The target was a bacterial STAS/SEC14 domain-containing protein.

Target sequence: MLVYTTKNGQVEWLEAEKIVVKTFSGFIYGEEMKTAFNEGLEALKKNNGCKWLSDNRGLKPYRQEDVKWINDTWFPQALKAGWKYWAVLEPETILGQVSMRNFLDFYQQLGITLRVFHSMEDGLAWLNSVQ

Starting minibinder sequence: SRVVRRALRRLRTPRQRRLLLRLYREVEDIVREEPDAPADLVLSPAAAREGDPDLRAALRVLQEVVAEAFPRHGLVFEERR

Backbone model:
Amino acid sequence: MLVYTTKNGQVEWLEAEKIVVKTFSGFIYGEEMKTAFNEGLEALKKNNGCKWLSDNRGLKPYRQEDVKWINDTWFPQALKAGWKYWAVLEPETILGQVSMRNFLDFYQQLGITLRVFHSMEDGLAWLNSVQ
Amino acid sequence: SRVVRRALRRLRTPRQRRLLLRLYREVEDIVREEPDAPADLVLSPAAAREGDPDLRAALRVLQEVVAEAFPRHGLVFEERR
Repeated sequence: MLVYTTKNGQVEWLEAEKIVVKTFSGFIYGEEMKTAFNEGLEALKKNNGCKWLSDNRGLKPYRQEDVKWINDTWFPQALKAGWKYWAVLEPETILGQVSMRNFLDFYQQLGITLRVFHSMEDGLAWLNSVQ
Repeated sequence: SRVVRRALRRLRTPRQRRLLLRLYREVEDIVREEPDAPADLVLSPAAAREGDPDLRAALRVLQEVVAEAFPRHGLVFEERR
């Protein structure tokens, strides 16, 4: 079920799998980015889900201001809501990969089970295999 | 691309030079796609902490190239306090 769509972002709830799928592309920032994160979290909460896939293959780097918001505001709320498993599809660009790697290192230590993949199939297979 | 050619001479290995060229093309794509947005785009200080030494060298040179080639877009590597 499509939950949210904007120019550089899409959020789906996969009813059968109980997974939020967030797809970012290009340069997404500010209110469009925040709304995508928040709509996905509301879908997770409404359905008592714990599994999230971020498709970042087309994503350009985040602004530092937006990373700060994710770290300080969104992520704590998501953990409190019961989020447990995070599959990330790695950006195709080197700049995206560098930015994402530094971003993900912060989260590896905070109680979420995080894995990186290169295809939707592998990411979904892993998420379907846990809990 | 005179700025890029000058920057390539500052790099010591062929791999570093190939990385700089690829990184520069990625910046060009960002600027073309979002001409108004990248003005405060800040690459994470992760460039300084990047484990791949060739990529680290290329990222350090990239900052100077971008500042000169796209002065209104300000890609900077900020040190965390």

All structures and the effects of each sequence change were predicted by computer, not measured.

The first trial combined L23->Q, A46->V and L55->H in the binder. Relative to the starting design, they greatly weakened the predicted association. Binder L23 had rested against target I94 and L95, whereas Q23 kept only I94, and H55 retained little of L55's contact with target I94. V46 left target N102 for E90, Q97 and the backbone of I94. Placing polar groups against a hydrophobic patch was a plausible cause, though no substitution was tested alone. The starting design remained the template, the best design so far and the basis for the next trial.

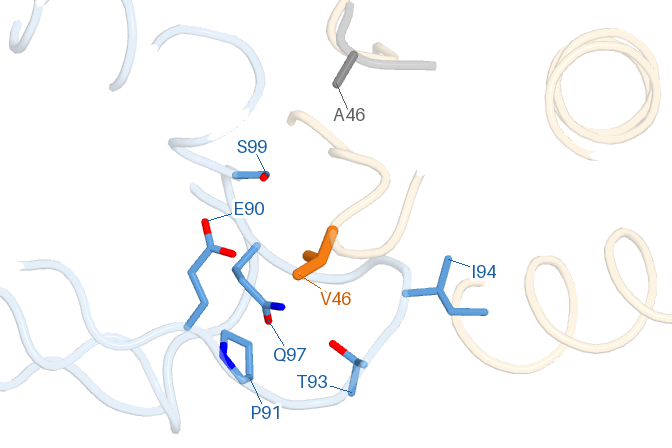
Binder A46->V near target E90, I94 and Q97, with the old side chain gray, the new one orange and target residues blue. In every panel, a dashed line is a polar contact in that particular model; some don't hold up in repeat predictions, and the text doesn't count them.

As for V27->W, E33->W and S44->N, the binder ended up binding worse in the prediction, and they were dropped. W27 leaned on target L95 and N44 hydrogen-bonded to target N102, but W33 lost the glutamate's faint contacts with target G26 and K60. The added contacts did not explain the decline; accommodating two bulky rings may have been costly.

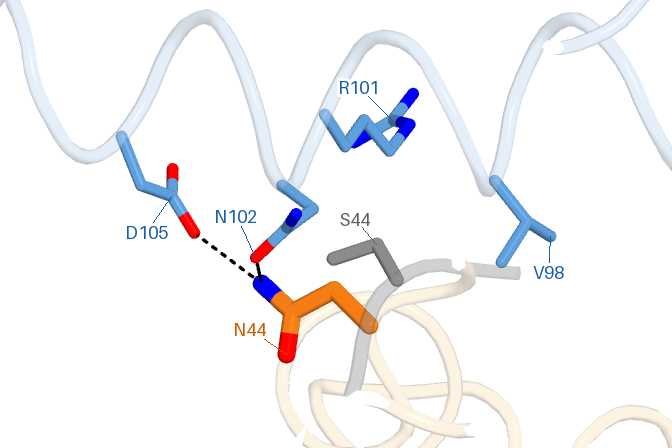
Binder S44->N beside target V98, R101, N102 and D105.

In silico, the A37->I variant's affinity was on par with the template, which was kept. In a binder loop, A37 had touched target F27 and Y29, while isoleucine met only F27. The larger side chain apparently offered no net advantage when it reached just one ring.

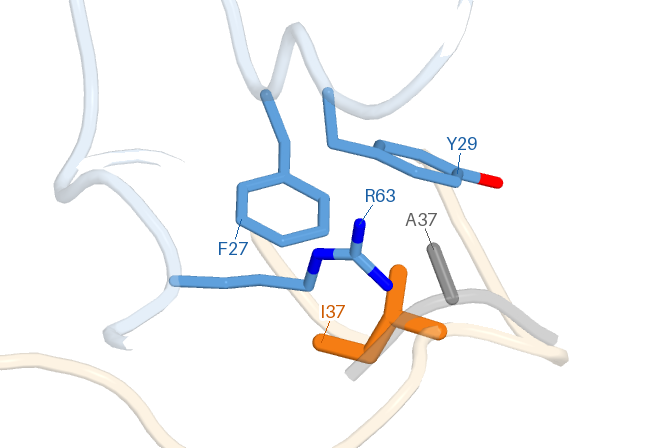
Binder A37->I with target F27, Y29 and R63.

The E26->A variant showed a large loss of predicted affinity and was discarded. From binder helix 2, E26 had lain against target T93, I94 and L95 and hydrogen-bonded to the backbone of the latter two. With alanine, the binder could not be placed reliably. A carboxylate can accept hydrogen bonds from backbone amides and a methyl group cannot, which suggested that E26 anchored the complex.

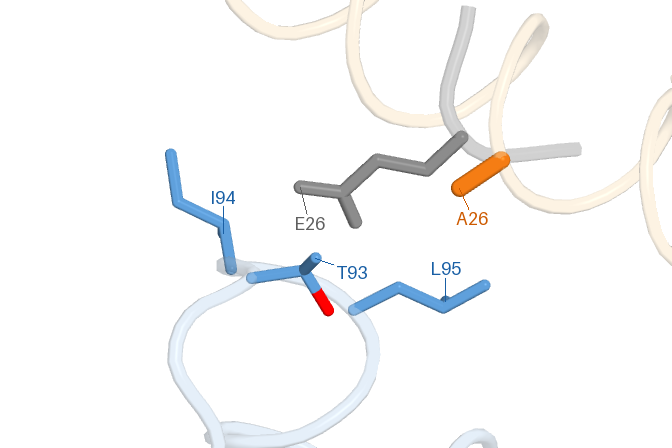
Binder E26->A with target T93, I94 and L95.

Next, A37->Q kept predicted binding about steady, leaving the template unchanged. Glutamine held the contact with target Y29 but gave up F27, while binder E34 gained a hydrogen bond to Y29. These changes may have roughly cancelled.

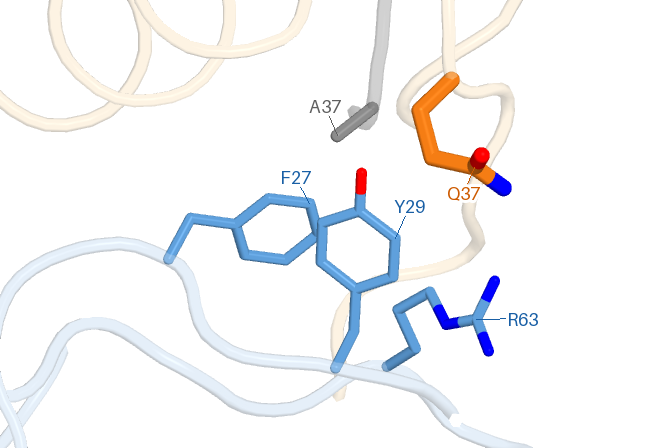
Binder A37->Q near target F27, Y29 and R63.

Relative to the template, A47->V, F70->H and H73->Y strengthened the predicted association, and all three were carried forward. In binder helix 3, A47 had made no lasting contact, whereas valine reached target V98, a natural hydrophobic partner. Binder positions 70 and 73 had no stable target contact before or after. Elsewhere, binder E33 and E34 gained hydrogen bonds to the target's F27 backbone and Y29, respectively. V47 offered the most direct explanation, but its effect was not isolated.

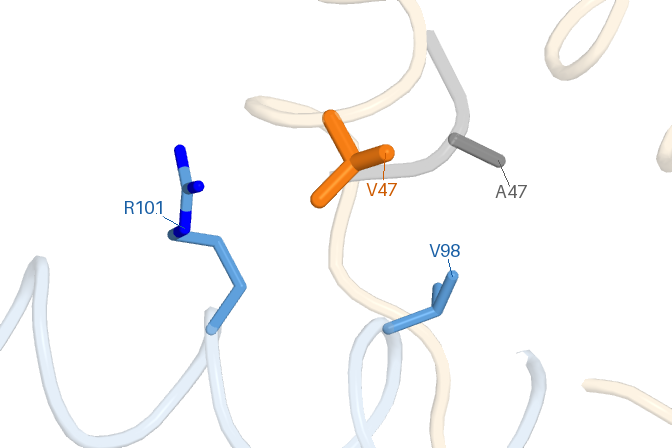
Binder A47->V beside target V98 and R101.

With A37->E, A39->I and L55->A, the binder ended up with far worse predicted binding, so the template stood. E37 formed a salt bridge with target R63, and I39 added target F27 to the alanine's contact with R63. In helix 4, however, A55 no longer reached target I94. Losing that hydrophobic cover may have outweighed both additions.

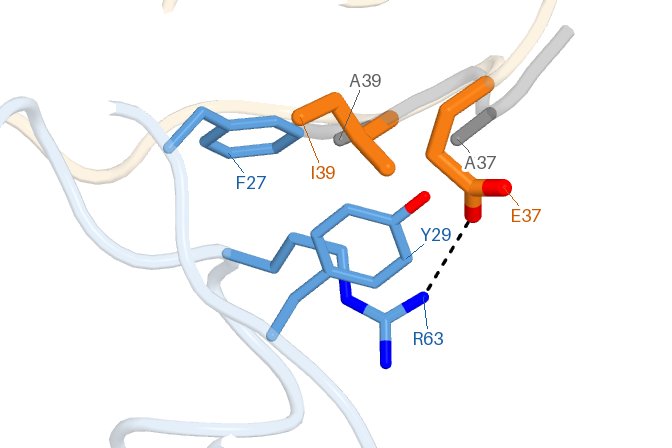
Binder A39->I and A37->E with target F27, Y29 and R63.

For the variant carrying E34->L, A46->L and L59->H, computed affinity declined sharply, and it was set aside. L34 still touched target F27 but lost the glutamate's hydrogen bond to Y29. L46 gained target N102, while H59 gave up the leucine's contact with target V98 and only grazed L95. The whole binder also shifted, making the loss hard to assign to any one substitution.

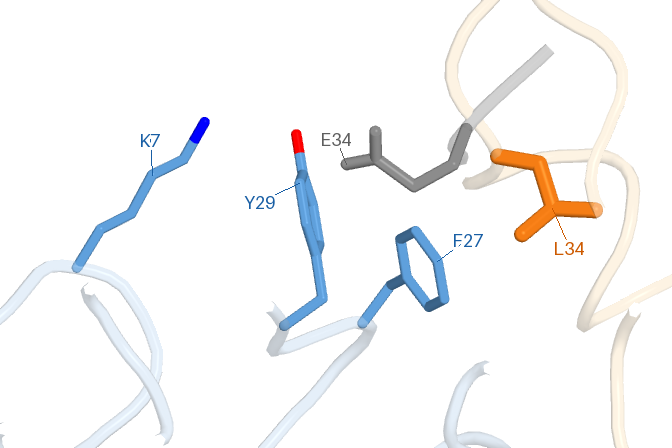
Binder E34->L near target K7, F27 and Y29.

The E34->R variant gave roughly the same predicted affinity and was not adopted. Like glutamate, arginine lay against target F27 and Y29 and hydrogen-bonded to Y29. It added a hydrogen bond to target N8 but brought positive charge near target K7. Tolerance of a charge reversal suggested that length and hydrogen bonding mattered more than charge at this loop position.

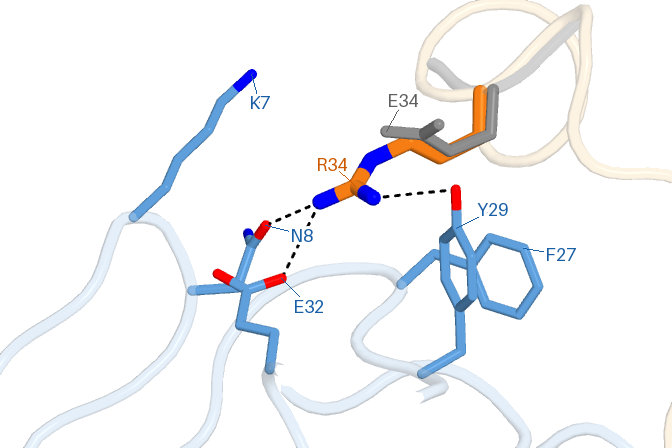
Binder E34->R among target K7, N8, F27 and Y29.

In the next trial, L43->G lowered predicted binding, so leucine stayed. On binder strand 1, L43 had pressed against target V98, whereas glycine merely brushed S99. Binder E33 and E34 also lost their hydrogen bonds to the target. Glycine has no side chain to bury and makes strands more flexible, and either could have loosened the interface.

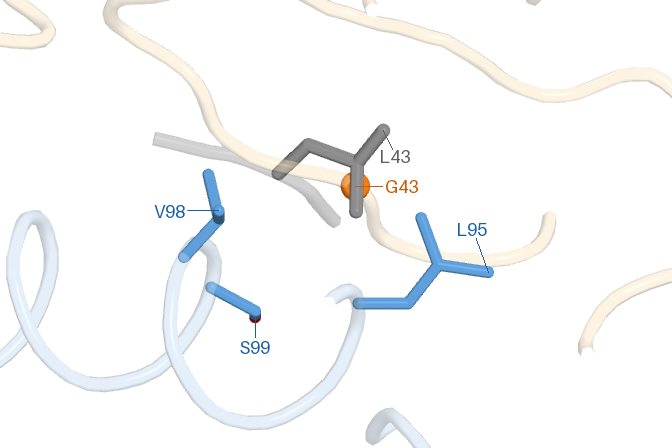
Binder L43->G with target L95, V98 and S99.

Together, Y24->F, A48->L and R80->P strengthened the modelled association relative to the template and were retained. Binder positions 24 and 48 made no persistent target contact in either form. Near the binder's C-terminus, R80 had touched target F106, and P80 touched both F106 and N102. Binder L43 also gained target P61 and S99. Proline's rigid ring suits an aromatic neighbor and may have steadied the tail, though the other substitutions could have helped indirectly.

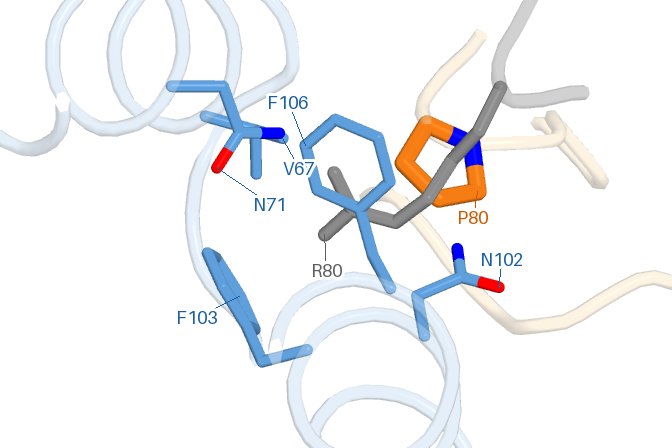
Binder R80->P near target N102, F103 and F106.

As for A37->I, tried again on this template, the binder ended up with better predicted binding, and the variant became the new template. Here alanine had touched only target Y29, while isoleucine spanned F27 and Y29. Binder E33 also settled against target G26 and F27. The same substitution had been neutral earlier, so the intervening changes had probably positioned the loop to use the larger side chain.

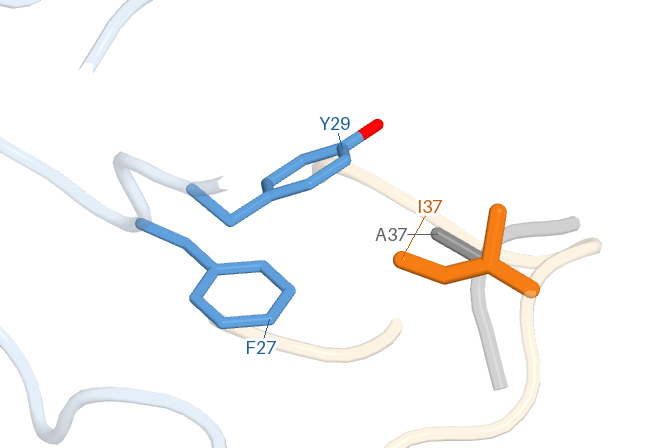
Binder A37->I beside target F27 and Y29.

In silico, the affinity of the E26->F, D40->N and L43->I variant fell far below the template's, and it was rejected. F26 contacted target K60, P61, T93 and L95 but lacked the hydrogen bonds to the I94 and L95 backbone. N40 preserved a backbone bond with target Q64, and I43 kept the leucine's contacts except target P61. Given the earlier alanine result, losing binder E26 was the likeliest cause.

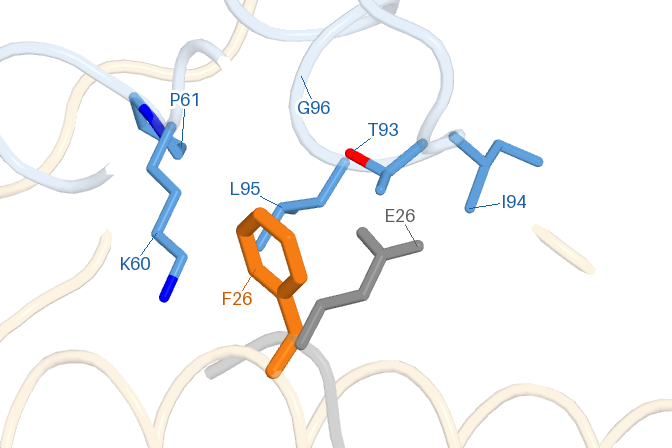
Binder E26->F among target K60, P61, T93, I94 and L95.

Combining Y73->L, E78->A and P80->R brought a large loss of predicted affinity, and none was kept. On binder strand 2, E78 had hydrogen-bonded to target Q64 and, through its backbone, to N102; alanine only skimmed N102. R80 lost the proline's contacts with target N102 and F106, and L73 lost a marginal contact with target F27. The binder's C-terminal segment seemed to have lost its hold.

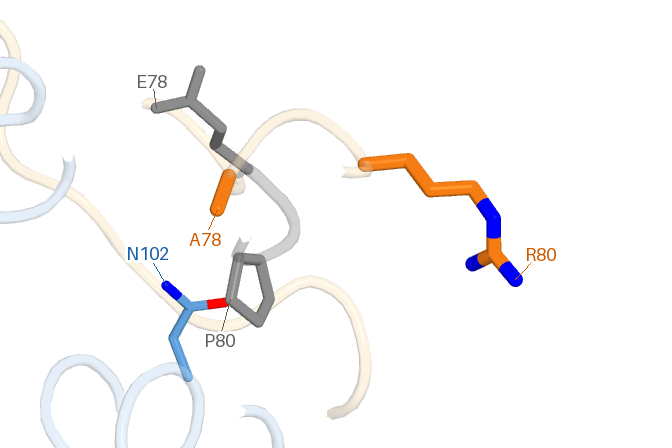
Binder P80->R and E78->A with target N102.

The substitutions L23->E, I37->F and R81->F lowered predicted binding steeply and were not retained. No reliable arrangement of the complex emerged, so the new contacts were unknown. Binder L23 had covered target I94 and L95, where burying a charge would be costly. Phenylalanine might also have crowded target F27 and Y29, where I37 had fitted. Any relief from removing binder R81's charge near target K68 was evidently insufficient.

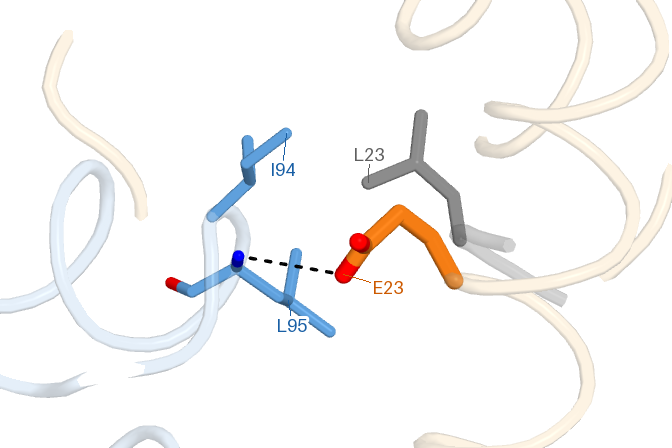
Binder L23->E with target I94 and L95.

Compared with the template, L41->M, A46->Q and E50->I greatly weakened the predicted association and were dropped. M41 touched target P61 instead of F27, Q46 reached target D105, and I50 lost the glutamate's salt bridge with target R101. Binder E33 also let go of target G26 and F27. Both the missing charge pair and the looser grip on F27 could have contributed.

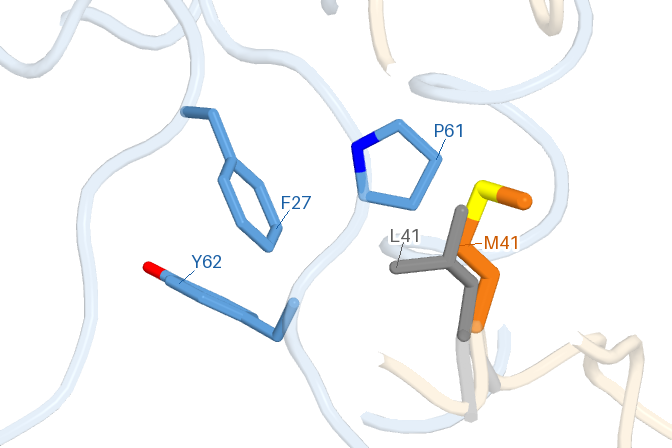
Binder L41->M near target F27, P61 and Y62.

With L23->M, L41->I and Y73->H, the binder was predicted to bind far worse, and the template stayed. M23 kept the contacts with target I94 and L95, I41 moved from target F27 to P61, and H73 lost a faint touch on F27. Binder S44's backbone bond to target V98 and binder E50's salt bridge to target R101 also disappeared. Replacing L41 may again have disturbed strand 1, although it was never tested alone.

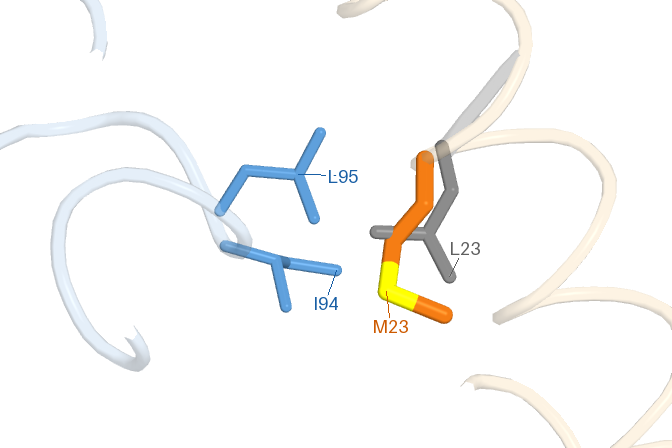
Binder L23->M beside target I94 and L95.

The best design overall carried Y24->F, A37->I, A47->V, A48->L, F70->H, H73->Y and R80->P. It was predicted to bind far better than the starting design, with a confidently modelled interface.

Final sequence: SRVVRRALRRLRTPRQRRLLLRLFREVEDIVREEPDIPADLVLSPAVLREGDPDLRAALRVLQEVVAEAHPRYGLVFEEPR

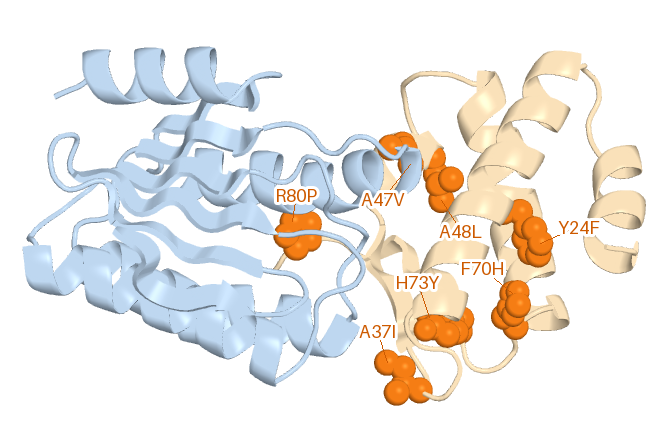
The final complex, with the target pale blue, the binder pale orange and side chains that differ from the start as orange spheres.

The predictions favored a glutamate at binder position 26 to hydrogen-bond to the backbone of target I94 and L95. Around it, they favored aliphatic side chains, with binder L23, L43, V47 and L55 covering the patch formed by target I94, L95 and V98. At target F27 and Y29, they favored binder L41, a long hydrogen-bonding residue at 34 and isoleucine at 37, provided it reached both rings. The best design also paired the backbone of binder D40, V42 and S44 with that of target Q64, Y62 and V98. Binder E33 and E50 formed salt bridges with target K60 and R101, binder E78 hydrogen-bonded to target Q64, and binder P80 rested on target N102 and F106.

Single substitutions gave the clearest evidence, for binder positions 26, 34, 37 and 43; the other preferences were inferred from combined changes and modelled contacts. The predictions argued against removing the binder's E26 carboxylate, shrinking L43 or L55, placing polar or charged groups on the hydrophobic patch, and trading established hydrogen bonds or salt bridges for extra bulk.